The target was a STAS domain-containing protein from Streptomyces, of which this sequence may represent one domain: MTGEDRTGQVACTRTDDGHSFYRGPGDADVFRQPTGPDGTARVRASGEFDMESVSGLVQALADARDEGATRVMLDLSGVTFGDSTFLNVLIRTHRSGELVLVGDSPRHLRKLFELTGTEHLFRHVRTS

The starting binder was a nanobody (VHH), numbered sequentially along its chain: EVQLVESGGGLVQAGGSLRLSCVASGITIGGNILAWYRQPPGNERDWVATILDDITLYADSVKGRFTVSRDNAKNTLYLQMNSLEPEDTATYYCWDDQKNIWGQGTLVTVSS

This is the structural model for those sequences.
Amino acid sequence: MTGEDRTGQVACTRTDDGHSFYRGPGDADVFRQPTGPDGTARVRASGEFDMESVSGLVQALADARDEGATRVMLDLSGVTFGDSTFLNVLIRTHRSGELVLVGDSPRHLRKLFELTGTEHLFRHVRTS
Amino acid sequence: EVQLVESGGGLVQAGGSLRLSCVASGITIGGNILAWYRQPPGNERDWVATILDDITLYADSVKGRFTVSRDNAKNTLYLQMNSLEPEDTATYYCWDDQKNIWGQGTLVTVSS
Repeated sequence: MTGEDRTGQVACTRTDDGHSFYRGPGDADVFRQPTGPDGTARVRASGEFDMESVSGLVQALADARDEGATRVMLDLSGVTFGDSTFLNVLIRTHRSGELVLVGDSPRHLRKLFELTGTEHLFRHVRTS
Repeated sequence: EVQLVESGGGLVQAGGSLRLSCVASGITIGGNILAWYRQPPGNERDWVATILDDITLYADSVKGRFTVSRDNAKNTLYLQMNSLEPEDTATYYCWDDQKNIWGQGTLVTVSS
């Protein structure tokens, strides 16, 4: 255990195959693959993301950009809840570089995107 | 109970300006995702603008002419509409994502 959450701090560990795992407060987990030679970082988020729990996702996306990622492919299929803070992170990531949402986003996130007018802001690629 | 109430609509000539207000009661709008929609006569409700913290987003048809903002102390969402055109004629609604509620709407008519 890399430490307890004291103020929403992120515990980050590197797996045997070089991936990074970010555990924020609660069950908000983020898994990041190393940025590939084409500049693509693949990130997968699972759990609930709000103001209290979003820090792992923020750190994972920041780390990807620090590695030189020009494109982030973000899998949201495991996200069970996302609010305004979560959406803010996605929008900021979109504005800072290429963001692609991969896989099937859960219904509640699709509805959030539709109602906020952000559905067409993000590029979506399904993993059929 | 929880309500959103729009005001500020009316008749204005093309090229004119209007400022719409949406006052929230029963909820605190700070930190929420808030949006403006409009429904032209005989048409479906279309997204206009969204505000999320300090982030603002706009439909292409209104970029550069409309500005969304809010005043958390007054629990009020605003839409400043400049350079209005007849195509902007619609009933304008505000929406809050936390409670998934809509206001009753305020009619804007832009005459040529």

Nothing was tested at the bench, and all structures and effects on binding are computed predictions.

## Variant 1

The binder received asparagine in place of Asp54 and alanine in place of Thr56, both in CDR2. Asp54 had formed a salt bridge with target Arg92, while Thr56 only grazed target Arg95. In this binder, the pair was predicted to reduce binding sharply, and the starting design remained the running best. No reliable pose emerged. Losing the charge opposite Arg92 was a plausible cause, although neither substitution was tested alone.

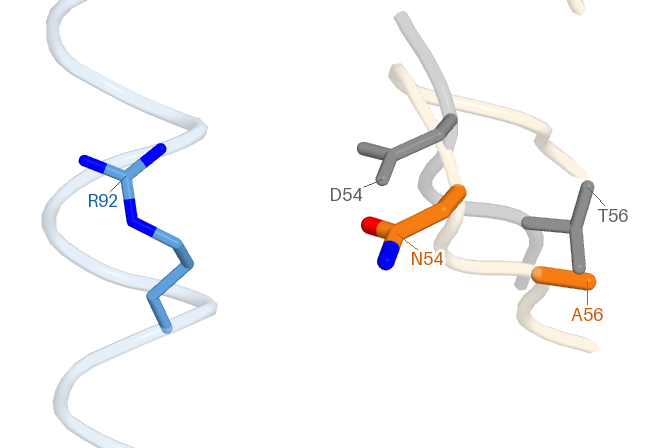
Asparagine in place of Asp54 and alanine in place of Thr56 near target Arg92, with old side chains gray, new ones orange and target residues blue. Dashes in these pictures mark polar contacts in a single prediction; the text counts only contacts that most of the models share.

## Variant 2

Valine was introduced in place of Thr56, and asparagine in place of Asp97 in CDR3. The original residues lay at the margins of target Arg95 and Leu112, respectively. Where these substitutions were made, predicted affinity slipped, and they were dropped. The complex could not be modelled with confidence, which such faint contacts did not explain.

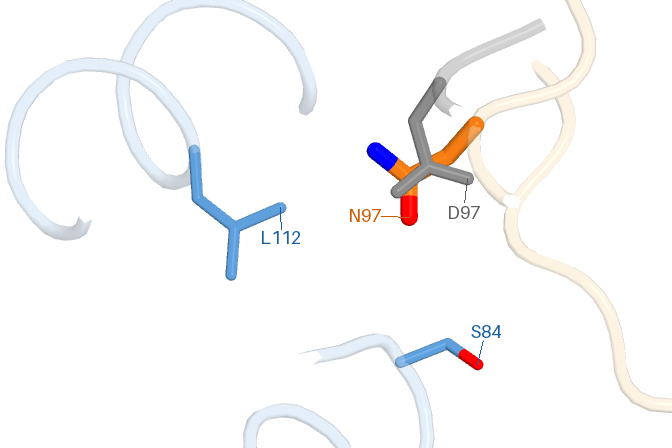
Asparagine in place of Asp97, with target Ser84 and Leu112.

## Variant 3

This variant carried valine in place of Ile33 (CDR1) and methionine in place of Leu52 (CDR2). Ile33 had rested against target Ser84 and Thr116, and Leu52 against the helical target residues Ser84, Leu87 and Asn88. By the prediction, the pair was a large loss for binding and was discarded. The binder's placement became uncertain. Valine may have fallen short of the target, or the long, flexible methionine may have fitted the helix poorly.

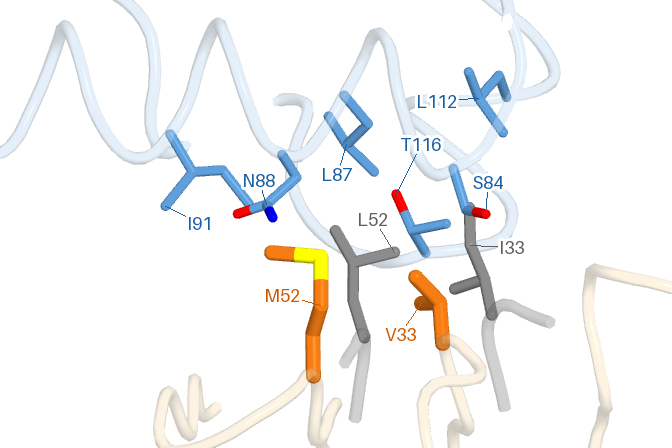
Valine in place of Ile33 and methionine in place of Leu52, with target Ser84, Leu87, Asn88 and Thr116.

## Variant 4

The sole substitution was leucine in place of Ile55, a CDR2 residue lying against target Ile91. In this binder, leucine greatly reduced predicted binding and was not kept. No dependable pose was found. Because these side chains are isomers, the result suggested that shape mattered here and that hydrophobicity alone was insufficient.

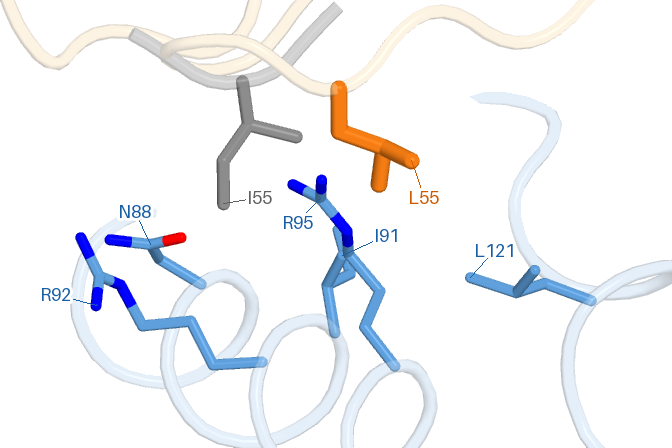
Leucine in place of Ile55, with target Ile91, Arg92 and Arg95.

## Variant 5

Glycine in place of Thr50 was combined with threonine in place of Ile55. Thr50, in CDR2, had contacted target Thr116 and hydrogen-bonded to its backbone, while Ile55 covered target Ile91. With these changes, modelled affinity fell steeply, and the running best stood. The interface was left unresolved. Glycine removed the hydrogen-bonding hydroxyl and threonine offered Ile91 less nonpolar surface, so either could have contributed.

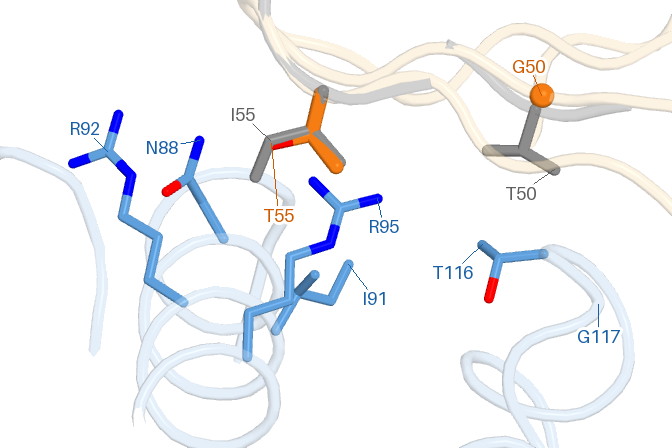
Glycine in place of Thr50 and threonine in place of Ile55, overlaid on the earlier pose with target Ile91 and Thr116.

## Variant 6

Tryptophan was tested in place of Leu52, which had sat against target Ser84, Leu87 and Asn88. The calculation rated this a major loss for binding, and leucine stayed. No credible complex was obtained, probably because the indole ring was too bulky so close to the helix.

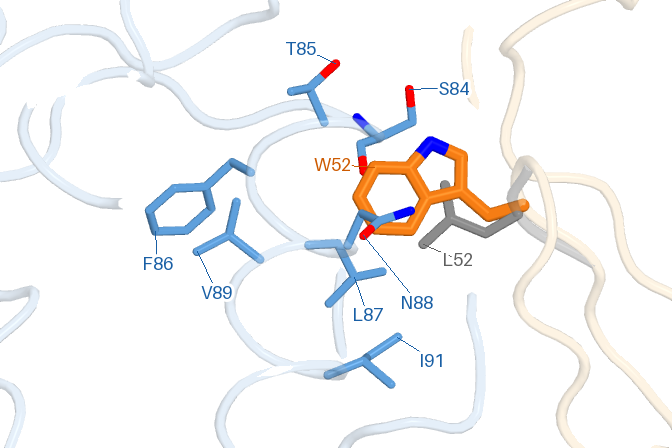
Tryptophan in place of Leu52, overlaid on the earlier pose with target Ser84, Leu87 and Asn88.

## Variant 7

The binder received arginine in place of Leu52 and isoleucine in place of Leu57, also in CDR2. Leu52 had contacted target Ser84, Leu87 and Asn88, whereas Leu57 only brushed target Ile91, Arg95, Thr118 and Leu121. In this binder, the pair was expected to reduce binding severely and was set aside. The pose was unreliable. A long, charged side chain seemed ill suited to the uncharged patch facing position 52, though a contribution from position 57 could not be excluded.

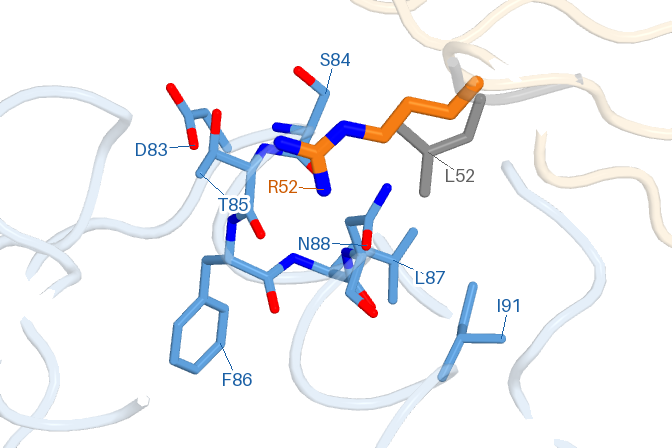
Arginine in place of Leu52, overlaid on the earlier pose with target Ser84, Leu87 and Asn88.

## Variant 8

Histidine was introduced in place of Trp95, whose ring extended from CDR3 onto target Leu115 and Thr116. Where this substitution was made, computed affinity dropped sharply, so tryptophan was retained. The binder could not be placed with confidence. The smaller, more polar imidazole presumably covered this helix end less well.

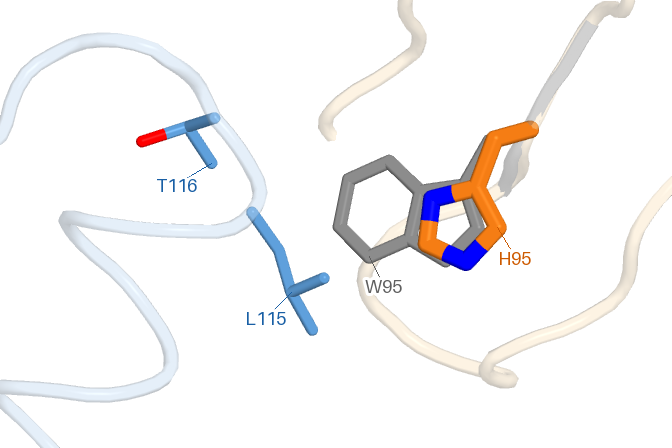
Histidine in place of Trp95, overlaid on the earlier pose with target Leu115 and Thr116.

## Variant 9

Threonine in place of Ile33 was paired with asparagine in place of Leu57. Ile33 had touched target Ser84 and Thr116, and Leu57 had skimmed target Ile91, Arg95, Thr118 and Leu121. In the model, the pair was a large loss for binding and was rejected. No trustworthy pose resulted. Both changes made nonpolar side chains polar, which may have weakened packing.

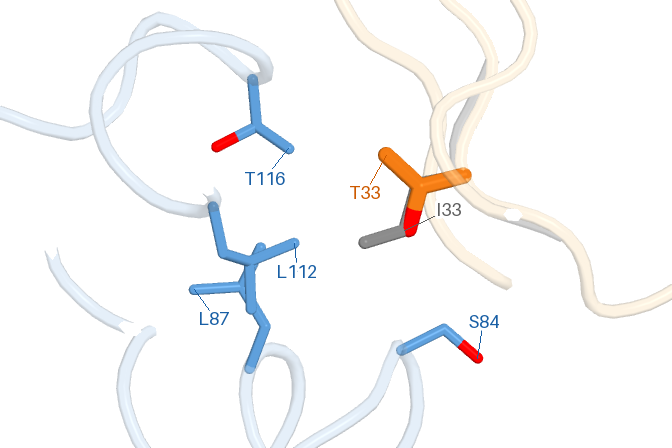
Threonine in place of Ile33, overlaid on the earlier pose with target Ser84 and Thr116.

## Variant 10

Tyrosine alone was placed in place of Ile33, the residue bridging target Ser84 and Thr116. In this binder, it greatly reduced predicted binding and was not adopted. The pose was uncertain. Together with the valine and threonine variants, this suggested a space between the target's helices that closely matched isoleucine.

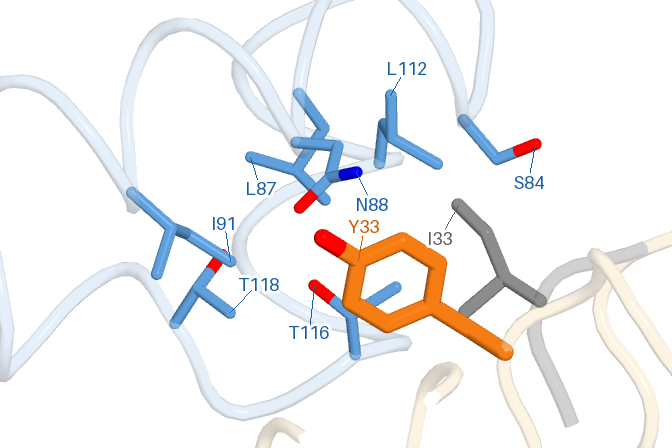
Tyrosine in place of Ile33, with target Ser84, Leu87 and Thr116.

## Variant 11

This variant had leucine in place of Ala35 (CDR1) and arginine in place of Ile55. Ala35 had just reached target Leu115, and Ile55 had lain against target Ile91. With both present, predicted affinity fell far below that of the running best, and neither was kept. No convincing complex formed in the model. Arginine may have been repelled by target Arg92 and Arg95, or leucine may have crowded the interface.

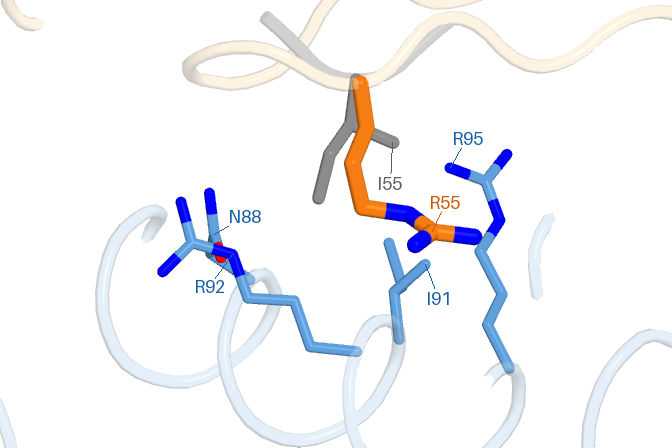
Arginine in place of Ile55, overlaid on the earlier pose with target Ile91, Arg92 and Arg95.

## Variant 12

Aspartate was tested in place of Thr50, which had contacted target Thr116 and hydrogen-bonded to its backbone. This was computed to be a major loss for binding, and threonine stayed. The binder's position was unresolved. A carboxylate would be costly to bury and, unlike a hydroxyl, could not donate a hydrogen bond to a backbone carbonyl.

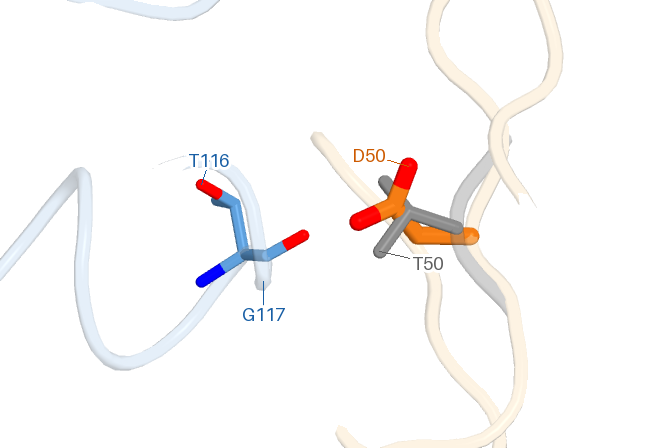
Aspartate in place of Thr50, overlaid on the earlier pose with target Thr116 and Gly117.

## Variant 13

The binder received valine in place of Leu52 and glutamine in place of Ile55. Leu52 had rested on target Ser84, Leu87 and Asn88, and Ile55 on target Ile91. In this binder, the pair boosted predicted binding, and the variant became the running best.

Val52 kept contact with Ser84 and formed a backbone hydrogen bond to Asn88, while binder Asp53 lost its own bond to Asn88. Gln55 still lay against Ile91 and also hydrogen-bonded to target Arg95. The compact valine may have let the loop approach the helix, and glutamine apparently combined packing with a neutral hydrogen-bond acceptor. Their contributions could not be separated.

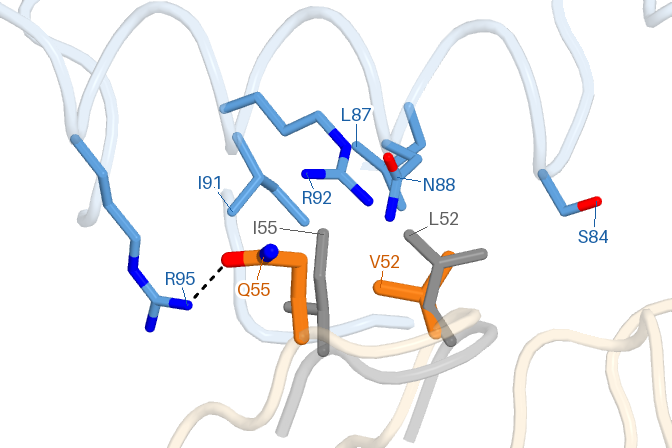
Valine in place of Leu52 and glutamine in place of Ile55, with target Ser84, Asn88, Ile91 and Arg95.

## Variant 14

Tryptophan in place of Ile33 was combined with isoleucine in place of Thr50. In the running best, Ile33 touched target Ser84, Leu87 and Thr116, and Thr50 contacted Thr116 and bonded to its backbone. Where these substitutions were made, modelled affinity dropped steeply, and both were abandoned. No reliable pose remained. Excess bulk at position 33 and a missing hydroxyl at position 50 were both plausible causes.

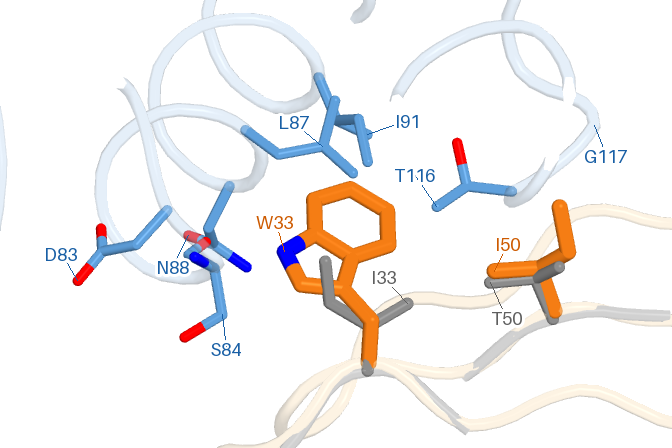
Tryptophan in place of Ile33 and isoleucine in place of Thr50, overlaid on the earlier pose with target Ser84, Leu87 and Thr116.

## Variant 15

Isoleucine was introduced in place of Asp53, a CDR2 residue that by now only grazed target Asn88 and Arg92. By the prediction, this was a large gain for binding, and it was carried forward. Ile53 settled against target Ser84 and Asn88, and binder Leu57 gained contact with target Thr118. Exchanging a little-used charge for a side chain that covered the helix surface probably accounted for the gain.

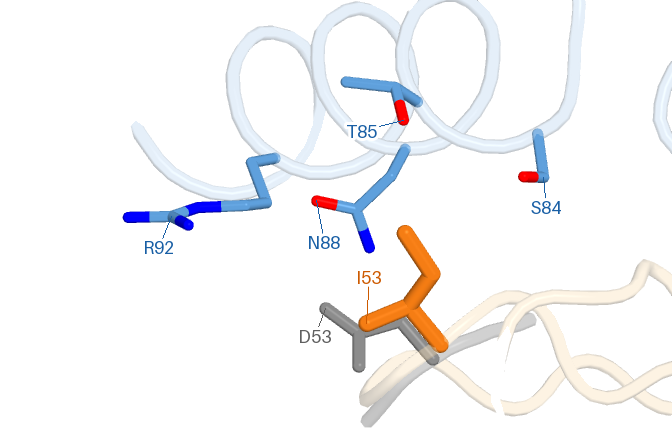
Isoleucine in place of Asp53, with target Ser84, Asn88 and Arg92.

## Variant 16

This variant carried valine in place of Ile53 and arginine in place of Leu57. Ile53 had covered target Ser84 and Asn88, and Leu57 had rested on target Thr118 and Leu121. In this binder, the pair was predicted to reduce binding sharply and was discarded. The pose was no longer dependable. Valine may have covered less of the helix, while arginine brought a positive charge to a largely nonpolar patch near target Arg95.

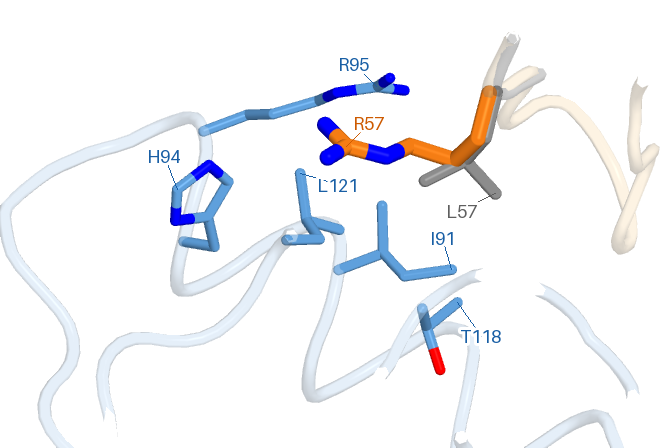
Arginine in place of Leu57, overlaid on the earlier pose with target Arg95, Thr118 and Leu121.

## Variant 17

Asparagine was introduced both in place of Gly31 (CDR1) and in place of Asp97. The backbone of Gly31 had hydrogen-bonded to target Ser84, and Asp97 had brushed target Leu112. With these substitutions, predicted affinity climbed, and both entered the running best. The contacts at both positions were unchanged and so did not explain the improvement. Asn97 had also appeared in the unfavorable variant 2, leaving its own effect uncertain.

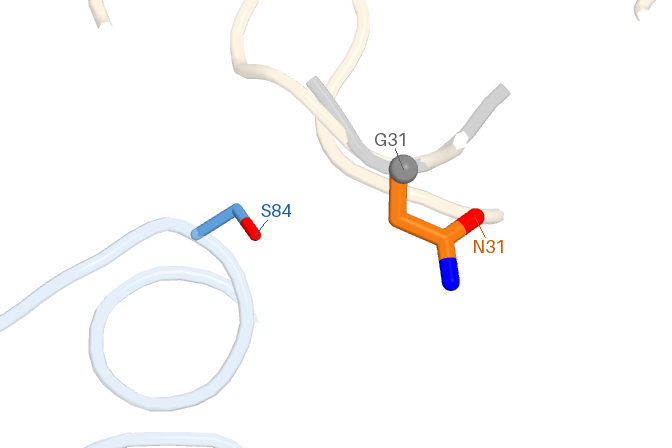
Asparagine in place of Gly31, with target Ser84.

## Variant 18

Glutamine in place of Ile53 was paired with isoleucine in place of Gln55. Ile53 had touched target Ser84 and Asn88, while Gln55 had lain against target Ile91 and Arg92 and hydrogen-bonded to target Arg95. The model rated the exchange a loss for binding, and it was not kept.

Gln53 preserved the contacts at its position and added a hydrogen bond to target Thr85. Ile55 touched Asn88, Ile91 and Arg92 but made no bond to Arg95, and binder Leu57 lost contact with target Thr118. The new hydrogen bond apparently did not offset these losses.

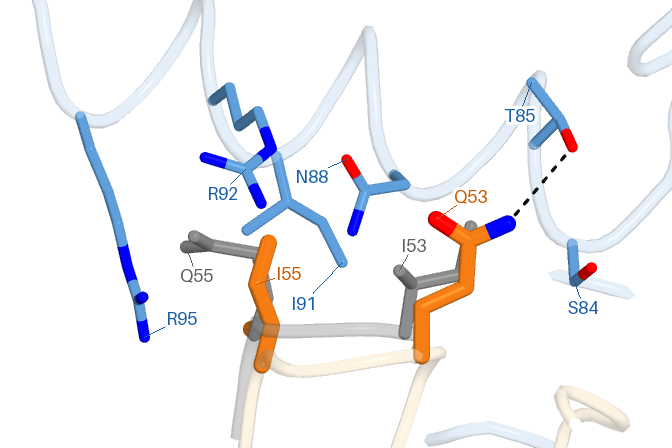
Glutamine in place of Ile53 and isoleucine in place of Gln55, with target Thr85, Asn88, Ile91 and Arg95.

## Variant 19

The binder received leucine in place of Ile33 and proline in place of Val52. Ile33 had contacted target Ser84 and Thr116. Val52 had fitted against target Ser84, Leu87, Asn88 and Ile91, with a backbone hydrogen bond to Asn88. In this binder, the pair greatly reduced predicted binding and was rejected.

Leu33 kept the same partners, but Pro52 touched only Ser84. Binder Asn31 lost its bond to Ser84, and Gln55 its packing against target Ile91 and Arg92. Binder Tyr37 gained contacts with target Glu114 and Leu115, as did binder Ile53 with Leu87, evidently without compensating. Proline lacks an amide hydrogen and constrains the backbone, so it may have displaced CDR2, although leucine could have contributed.

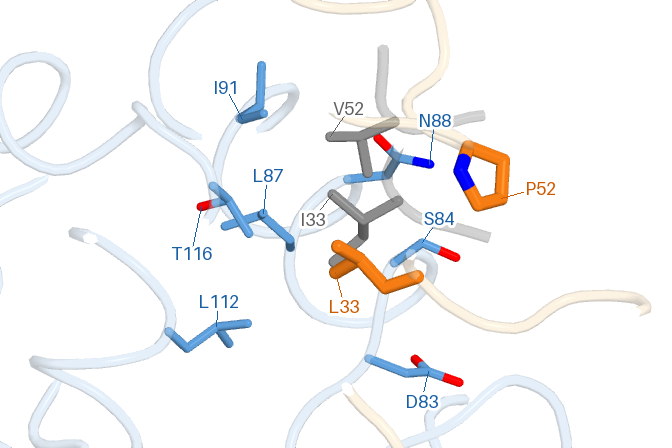
Leucine in place of Ile33 and proline in place of Val52, with target Ser84, Leu87, Asn88 and Thr116.

## Final design and target preferences

The best design overall was variant 17: EVQLVESGGGLVQAGGSLRLSCVASGITIGNNILAWYRQPPGNERDWVATIVIDQTLYADSVKGRFTVSRDNAKNTLYLQMNSLEPEDTATYYCWDNQKNIWGQGTLVTVSS

It carried Asn31, Val52, Ile53, Gln55 and Asn97. Its interface was modelled with confidence, and its predicted binding far exceeded that of the starting design.

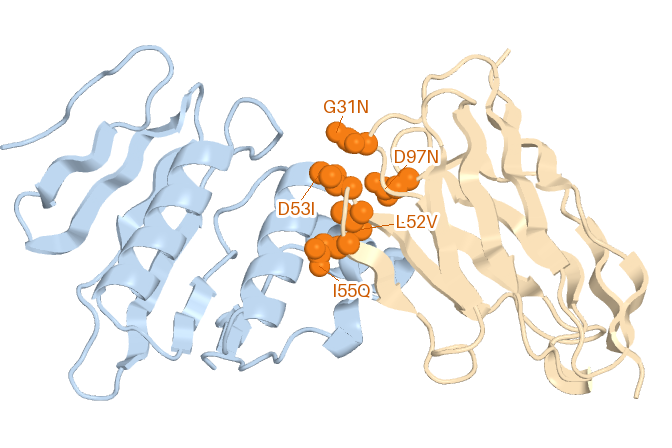
The final complex, with the target pale blue, the binder pale orange and side chains that differ from the start as orange spheres.

Along the target helix from Ser84 to Arg95, the predictions favored compact nonpolar side chains followed by polar ones. Binder Val52 and Ile53 covered the surface around target Ser84 and Asn88, with isoleucine at position 53 giving the only gain traceable to a single substitution. Binder Asp54 paired with target Arg92 and hydrogen-bonded to Asn88, while Gln55 lay against target Ile91 and bonded to Arg95. The backbones of binder Asn31, Val52 and Thr56 bonded to target Ser84, Asn88 and Arg95, respectively.

Around target Leu115 and Thr116, the predictions favored keeping the large aromatic ring of binder Trp95, the small hydroxyl-bearing Thr50, and Ile33 reaching across to target Ser84. Binder Leu57 supplied nonpolar packing against target Thr118 and Leu121. The binder's framework residues Tyr37 and Trp47 hydrogen-bonded to the target backbone at Leu115 and Thr116, but were never varied.

The predictions disfavored long or bulky side chains or proline at binder position 52, leucine at 55, and every replacement tried at 33, 50 and 95. Variants that removed the charge at 54 or put arginine at 55 or 57, near the target's own arginines, also fared poorly. Many of these substitutions were tested only in pairs, so their individual effects remained inferences.